# Shaping a nanobody against a Bradyrhizobium ParA family protein

Our target is a ParA family protein from Bradyrhizobium: MHVLALVTQKGGSGKSTLAVGIAVAAMGNGERVAIVEADPQGTISKWKERRGHPYPRVVRISDPAEIEVALVSLEAEGIWLTVIDTAATNNALAVIAIARGDLCLIPVRPSLADIEAAIPTLIAIRRLNRRFAFVL

Our starting nanobody, numbered sequentially along the chain: EVQLAESGGGLVEPGGSLRLSCAASGRTFSIEVGGWGRQAPGKQRELVATINRKQVIPYVDSVKGRFTISRDNAKNTVYLQMNSLKPEDTAVYYCNAYTPNDVDVNRYSWGQGTQVTVSS

In silico complex, binder last:
């Protein structure tokens, strides 16, 4: 199972929209996809409740321990791609998401403030020896 | 929604054994079924083991060979057999379950917890 982590220090960067977009696009190739939503805003959960389709699977988590259970359960279900949508923080949830991500995506707005705010996230990704890309 | 009730906790001497039980009411366990976590005082909750229909996933190296997770589908119950207990195993033990919903958001349910105390 491939794991894609969306990681940012700041909310409002389009992270949840990107997570849904990636997940829906990946389903177009006939793959089973899940989203793990760790963001307390619950934007993806609200979207899922209106969708009425079994995929993408959406798992809402609030405890760092739940990420590992979710990933193991989703892999056993035959999920090909899991997108982890983290909270905009440097907490234990973000660290675990980075550590489990095969690729970390950092959504940024083209502003100096947002680019500077992403630096601590990039440093954490590099220290955990994970691959990353920025998304504008 | 799944209601989870833990039982079997208590005070035990080092080297002793306990069997924790987790009964689910309101629905049967599905393919994303049950597990056990524990929380020692002043620490974050950690996973101990998860079980689905065909697999057991252990998470804590220090309990390998001592703790065994199992399930009885007829009784809708998940068990944690704890042998060779050590003082470091002292914690509140929580049952968890995955509540699948194909058209809604899936969430984990946690029980209220059962205290396990290992002391001489």

Every structure and binding effect here is computed rather than measured, and could be mistaken.

## 1. V105W+R107K

We begin in CDR3 with V105W+R107K, and predicted affinity falls. One side chain grows much bulkier, while the other stays positive. Neither the starting design nor this variant docks convincingly, so contacts cannot tell us why. The start remains our running best.

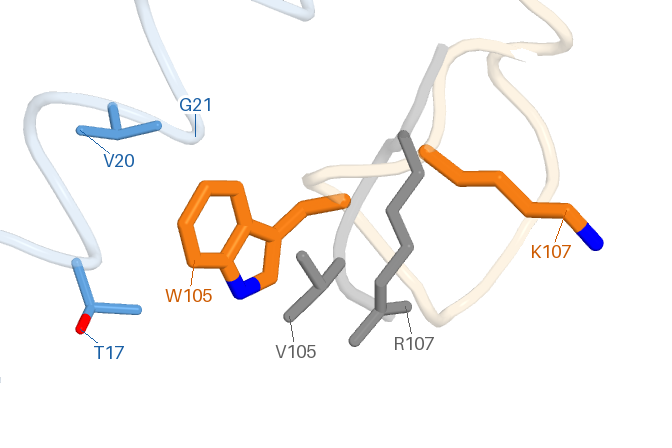
V105W+R107K near target T17, V20 and G21, with the old binder laid onto the new pose; old side chains are gray, new ones orange and target residues blue. Only one of the repeated predictions is pictured each time, with dashes for its possible hydrogen bonds; a bond that most other predictions lack is treated as absent in the text.

## 2. D102K+Y108R

D102K+Y108R also gives a poorer predicted binder. These substitutions make CDR3 considerably more positive and remove an aromatic ring. We still have no reliable placement on the target to explain the result, and we keep neither.

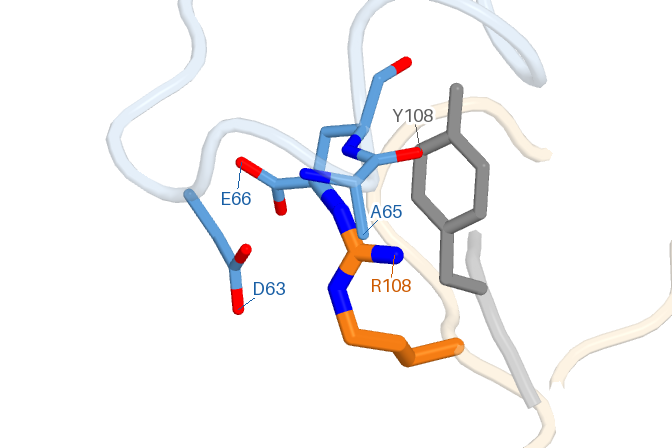
Y108R beside target D63, A65 and E66, with the old binder laid onto the new pose.

## 3. V56I+N106E

With V56I+N106E, predicted affinity rises, and now we have an interface to look at. In CDR3, E106 forms a salt bridge with target R57, rests against V59, and makes backbone-to-backbone hydrogen bonds with V58 and R60. The loop appears to pair with a target strand, with the glutamate's charge helping to hold it in register.

I56, in CDR2, has no consistent target contact. That points toward E106, although the two are not tested separately. Both enter the running best.

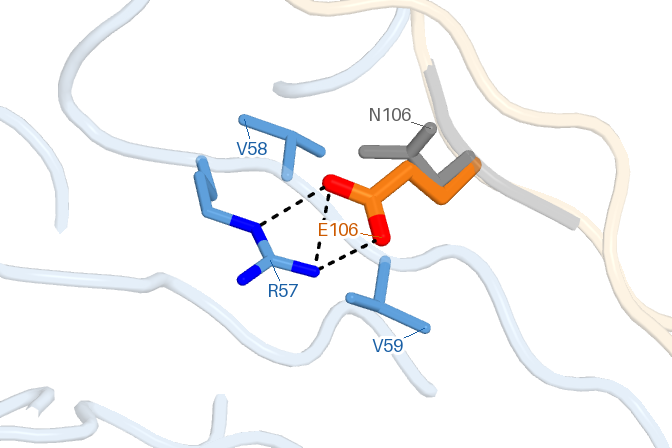
N106E with target R57, V58 and V59.

## 4. E32G+V103L

E32G+V103L leaves predicted affinity about where it was. CDR1 position 32 makes no lasting contact with either side chain. In CDR3, V103 lies against target G52, whereas leucine reaches H53 and P54. The binder's D104 also comes close to target E49, an acid beside an acid. We see rearrangement without net gain, and leave the pair behind.

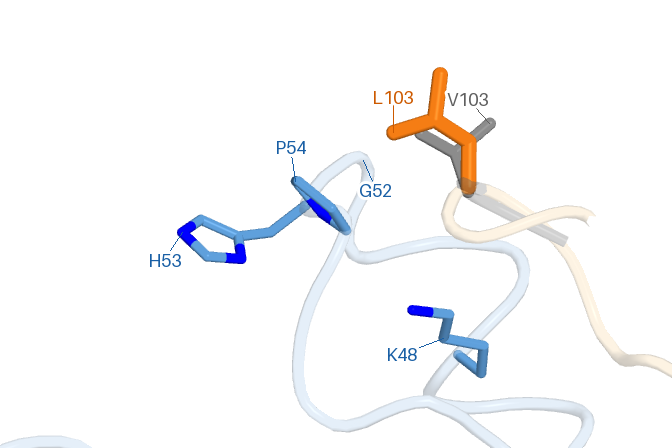
V103L with target K48, G52, H53 and P54.

## 5. T50M+I56V

Next comes T50M+I56V in CDR2, with essentially no change in predicted binding. T50 only grazes target V69 and S73, while the longer methionine settles against V69 and V72. The binder's Y98 also gains a hydrogen bond to target R57, and position 56 stays uninvolved. Notice that extra contacts need not mean a better prediction. The running best stands.

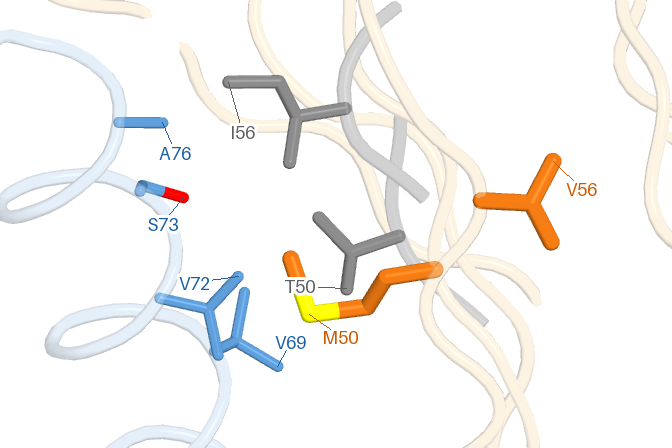
T50M+I56V with target V69, V72, S73 and A76.

## 6. N96D+Y98M

N96D+Y98M is predicted to impair binding severely. Beforehand, these CDR3 residues make only glancing contacts: N96 with target V69, and Y98 with R57 and E77. Afterward, the model cannot place the binder reliably. A charge near hydrophobic V69 could be costly, as could losing the tyrosine ring, but such light contacts explain little. We discard both.

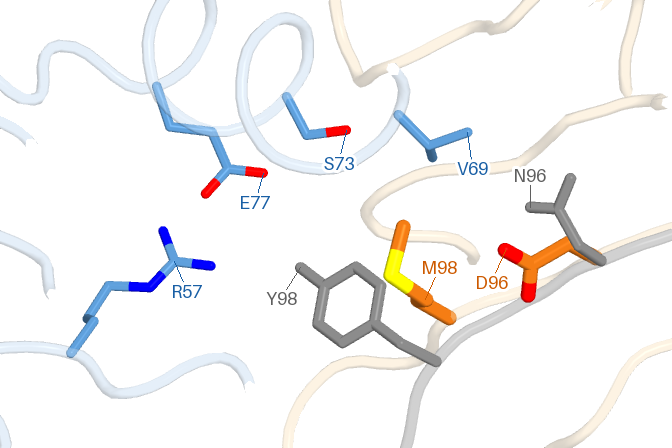
N96D+Y98M with target R57, V69, S73 and E77, the variant laid onto the earlier design's pose.

## 7. V105I+E106D

V105I+E106D looks conservative, yet predicted affinity drops sharply and the well-defined pose disappears. In the running best, V105 nestles against target S45, K48 and V58, while E106 holds the strand. Aspartate keeps the charge but is one carbon shorter, so it may fail to reach target R57 while the backbones stay paired. Isoleucine's added bulk is another possible cause. Neither is kept.

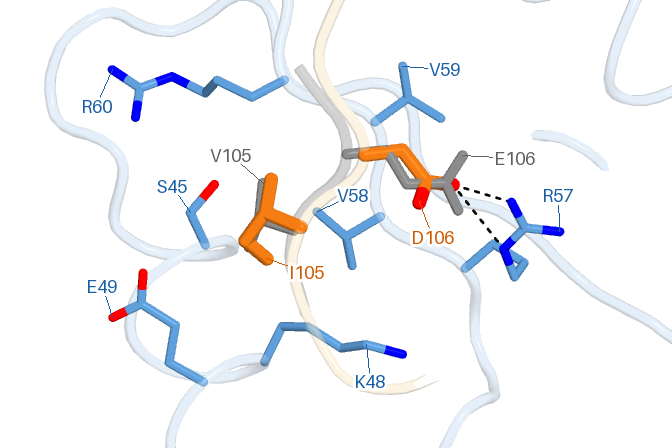
V105I+E106D with target S45, K48, E49 and R57 through R60.

## 8. V103I+Y108V

V103I+Y108V produces a far better predicted binder. Y108 spreads over target V59, E66, V69 and A70, whereas valine covers just E66 and V69. Position 103 trades its contact with target G52 for a light brush against K48.

So where is the gain? Look elsewhere on the binder: V33 now meets target S73, L47 meets A65, and Y59 meets E68. Perhaps the smaller residue at 108 lets the nanobody sit closer to this helix, though we cannot separate the two substitutions. We carry both forward.

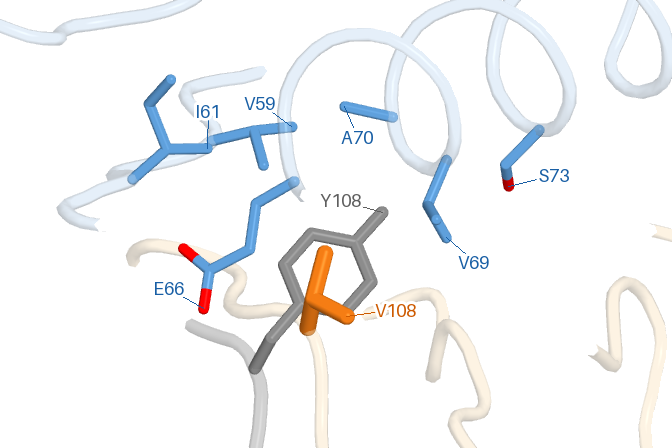
Y108V with target V59, I61, E66, V69, A70 and S73.

## 9. P100E+V105Q

P100E+V105Q is computed to be strongly unfavorable. In CDR3, P100 rests on target E77. Glutamate there gains a salt bridge to R57, but also sits near E77's negative charge. Q105 hydrogen-bonds to target E49, giving up valine's packing against S45, K48, V58 and R60. The new polar bonds plausibly fail to repay the repulsion and lost packing, and the running best is unchanged.

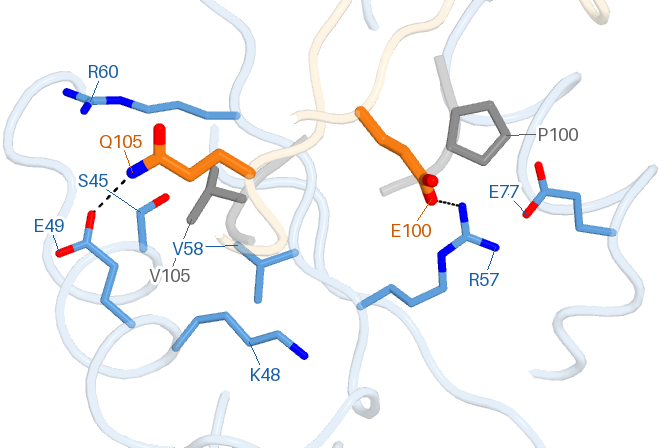
P100E+V105Q with target S45, K48, E49, R57, V58, R60 and E77.

## 10. D102K+V105A

For D102K+V105A, predicted affinity decreases. K102 keeps aspartate's contact with target P54, adds one with R57, and hydrogen-bonds through its backbone to K48. But A105 retains only S45 from valine's site, and the binder's L47, I57 and Y59 lose their hold on the target helix. Alanine may be too small, or lysine unwelcome among positive neighbors. We keep neither.

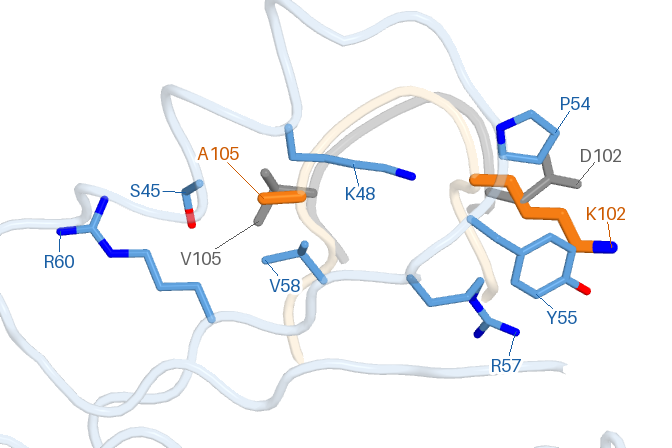
D102K+V105A with target S45, K48, P54, Y55, R57, V58 and R60.

## 11. D104L+V108R

D104L+V108R makes a much poorer predicted binder, with no dependable pose. D104 has only skimmed target K48 and V58, while V108 fits against E66 and V69. You might expect arginine to suit E66, but a long, charged side chain may be hard to accommodate beside V69. Leucine could share the blame, and both are dropped.

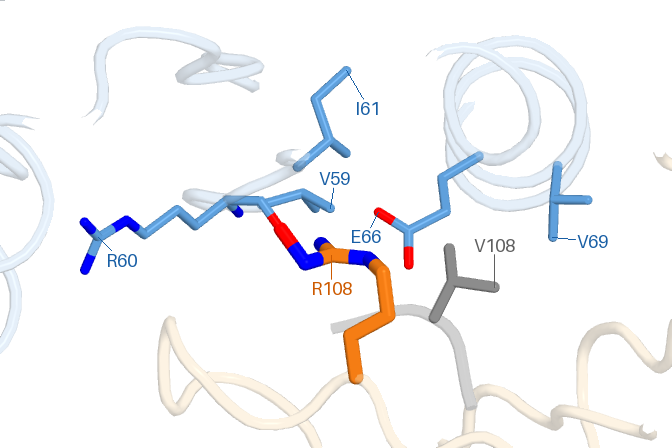
V108R with target V59, R60, I61, E66 and V69.

## 12. P100I+D102S

Predicted affinity holds steady with P100I+D102S. Isoleucine leans on target E77 just as proline does. S102 makes the same contacts we saw with lysine: P54, R57 and a backbone hydrogen bond to K48. This stretch of CDR3 seems to tolerate uncharged replacements without rewarding them, so we stay with the running best.

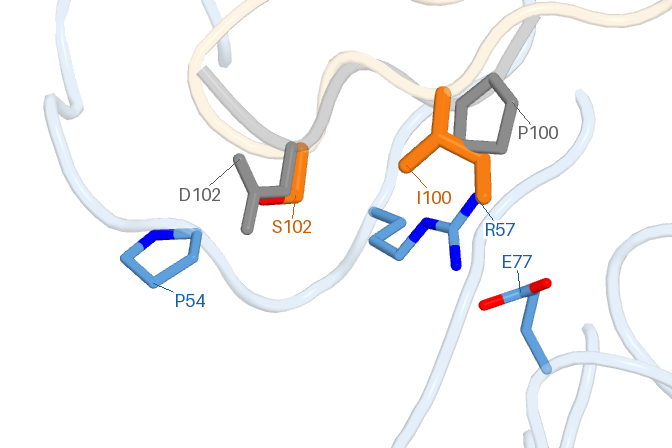
P100I+D102S with target P54, R57 and E77.

## 13. Y98Q+V105E

Y98Q+V105E brings a steep fall in predicted affinity. By now, Y98 hydrogen-bonds to target R57 and lies across V59 and S73; glutamine keeps the packing but loses the bond. E105 hydrogen-bonds to target S45 and still touches R60, but leaves K48 and V58. The binder's N52 gains contact with target A76, while its W110 loses A65.

Once again, a polar residue at 105 accompanies a large loss, although the missing tyrosine may matter too. We set both aside.

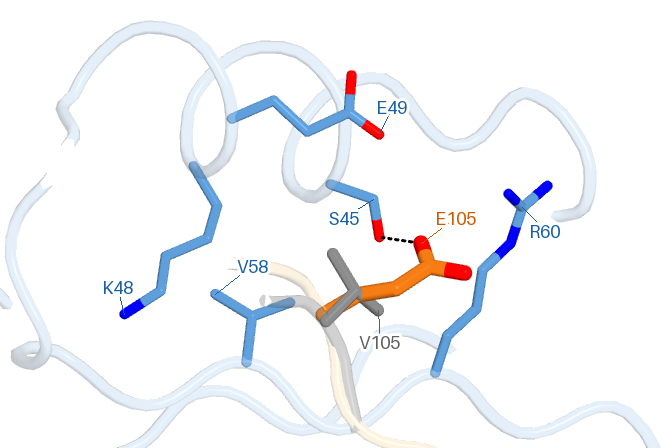
V105E with target S45, K48, E49, V58 and R60.

## 14. V33Q+I103G

V33Q+I103G is predicted to improve binding. In CDR1, glutamine preserves valine's packing on target S73 and adds a hydrogen bond to the backbone of V69. Its amide seems to have the reach and the hydrogen donor that this helix can use. G103 gives up only a faint touch on target K48, and might also ease the turn in CDR3. The credit is unresolved, and both join the running best.

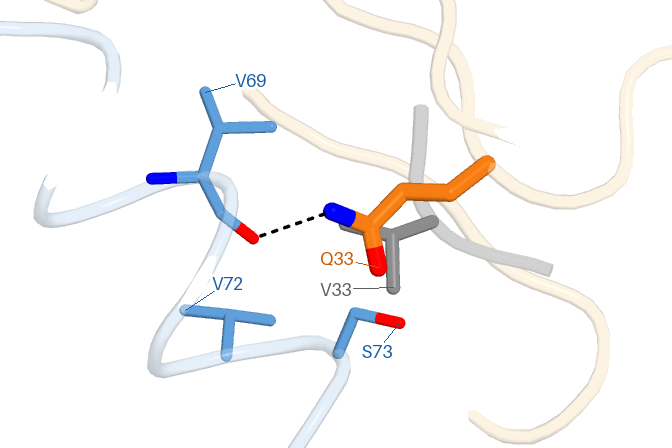
V33Q with target V69, V72 and S73.

## 15. D104S+V105I

D104S+V105I is computed to be roughly neutral. S104, like aspartate, hardly engages the target. I105 keeps valine's current contacts with target S45 and K48 and adds E49 and V58. The binder's Q33 and E106 also gain packing, on target V72 and R57 respectively.

We do not adopt the pair, but it teaches us something. Isoleucine can fit at 105, which makes E106D the likelier cause of the loss in round 7.

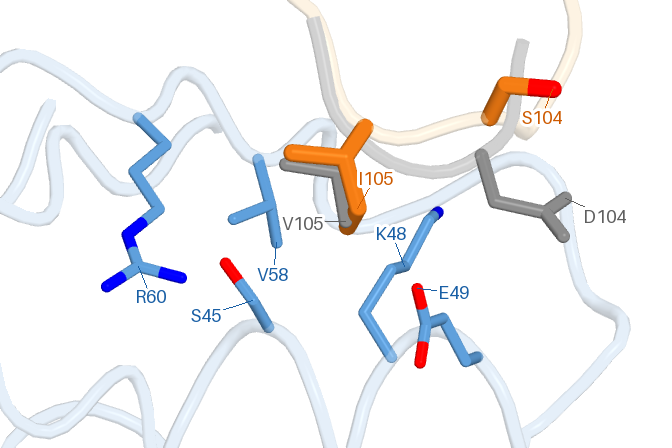
D104S+V105I with target S45, K48, E49, V58 and R60.

## 16. Q33E+V105A

With Q33E+V105A, predicted affinity decreases greatly. Glutamate lacks glutamine's donor: it hydrogen-bonds to target S73 instead of the V69 backbone, and approaches negative E77. A105 touches target S45 and V58 but loses K48. Meanwhile, the binder's D104 nears target E49, and P100 slips off E77. Repulsion and reduced packing could both contribute, and we retain neither substitution.

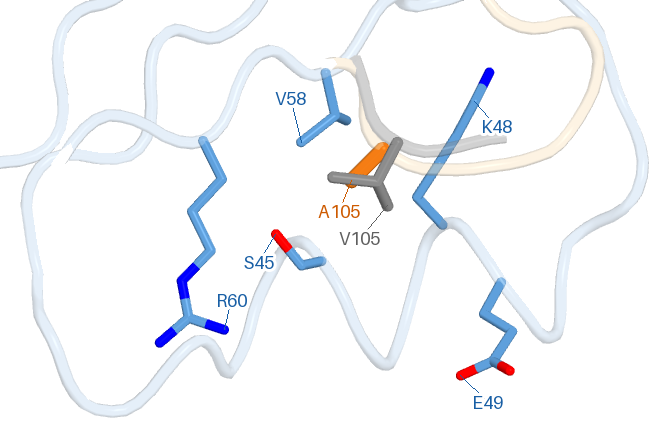
V105A with target S45, K48, E49, V58 and R60.

## 17. Q33S+E106P

Q33S+E106P is predicted to impair binding heavily. Short S33 bonds to target S73 rather than the V69 backbone. P106 merely skims target R57 through R60, without the salt bridge or backbone pairing. That makes chemical sense, since proline has neither a charge nor a backbone NH.

The binder's Y98 also loses its bond to target R57, and V105 loses K48. Moving binder R107 away from the like charge of target R60 evidently does not compensate. The running best stays.

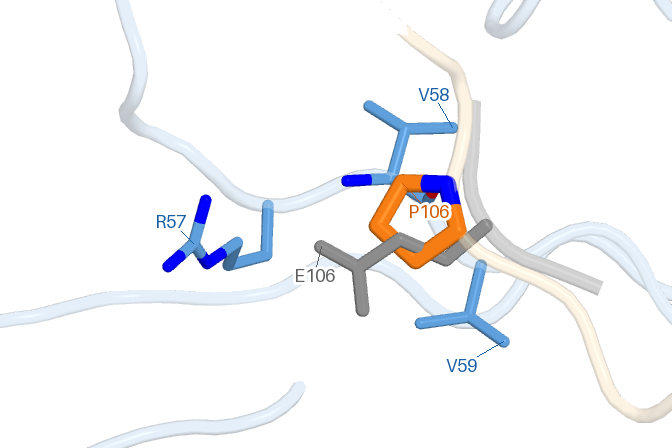
E106P with target R57, V58 and V59.

## 18. P100V+N101D

P100V+N101D makes little difference to predicted affinity. Valine gives up proline's contacts with target R57 and E77, and position 101 has no regular partner either way. Binder Y98 and E106 gain packing on target A70 and R57. However, the hydrogen bonds from binder K54 to target A76 and from Y98 to R57 disappear, as does R107's packing on target R60. These shifts may offset one another, and we keep neither substitution.

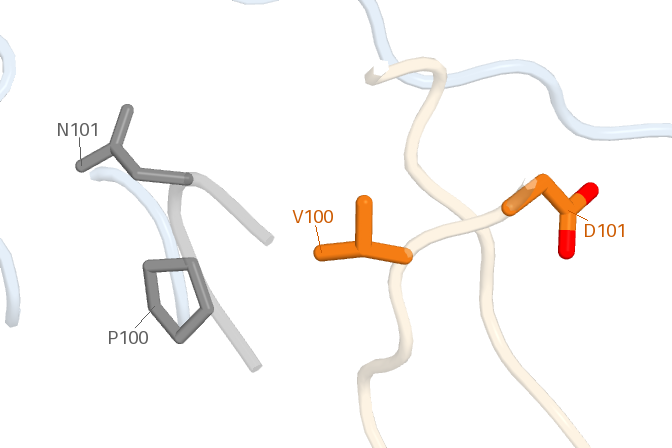
P100V+N101D, with the old binder laid onto the new pose and no target residue close enough to be drawn.

## What the predictions favor

Our best design comes from round 14 and carries V33Q+V56I+V103G+N106E+Y108V. It is a far better predicted binder than the start, with a confidently modelled interface.

Its sequence is: EVQLAESGGGLVEPGGSLRLSCAASGRTFSIEQGGWGRQAPGKQRELVATINRKQIIPYVDSVKGRFTISRDNAKNTVYLQMNSLKPEDTAVYYCNAYTPNDGDVERVSWGQGTQVTVSS

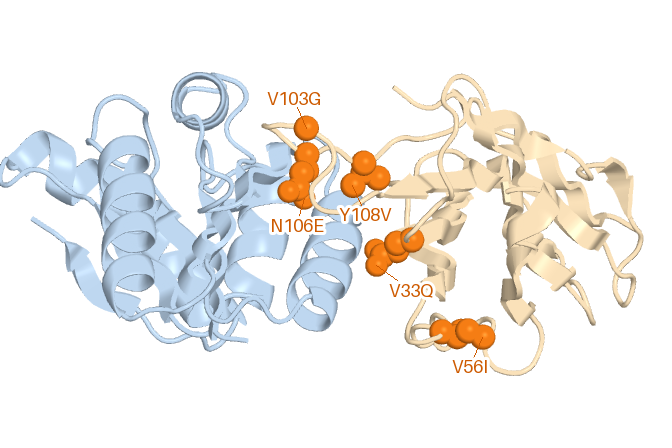
The whole final complex, with the target pale blue, the binder pale orange and side chains that differ from the start as orange spheres.

So what does this target want? First, the predictions favor a CDR3 that pairs with the target strand from R57 to R60. Glutamate at binder position 106 supplies both backbone bonds and a salt bridge to R57. Beside it, they favor valine or isoleucine at 105, against target S45 and K48, and tyrosine at 98, across target V59 and S73.

Second, they favor a close fit along the target helix from A65 to E77, with compact valine at binder position 108 and glutamine at 33 reaching the V69 backbone. Binder L47, I57, K54 and W110 line that helix too, and binder R45 forms a salt bridge with target D63, though none of these is varied here. Positions 100 to 104 appear more forgiving.

Finally, bearing in mind that every substitution comes with a partner, the predictions argue against aspartate or proline at binder position 106, alanine or polar residues at 105, replacing Y98, arginine at 108, and acids at 33 or 100, where they face target E77.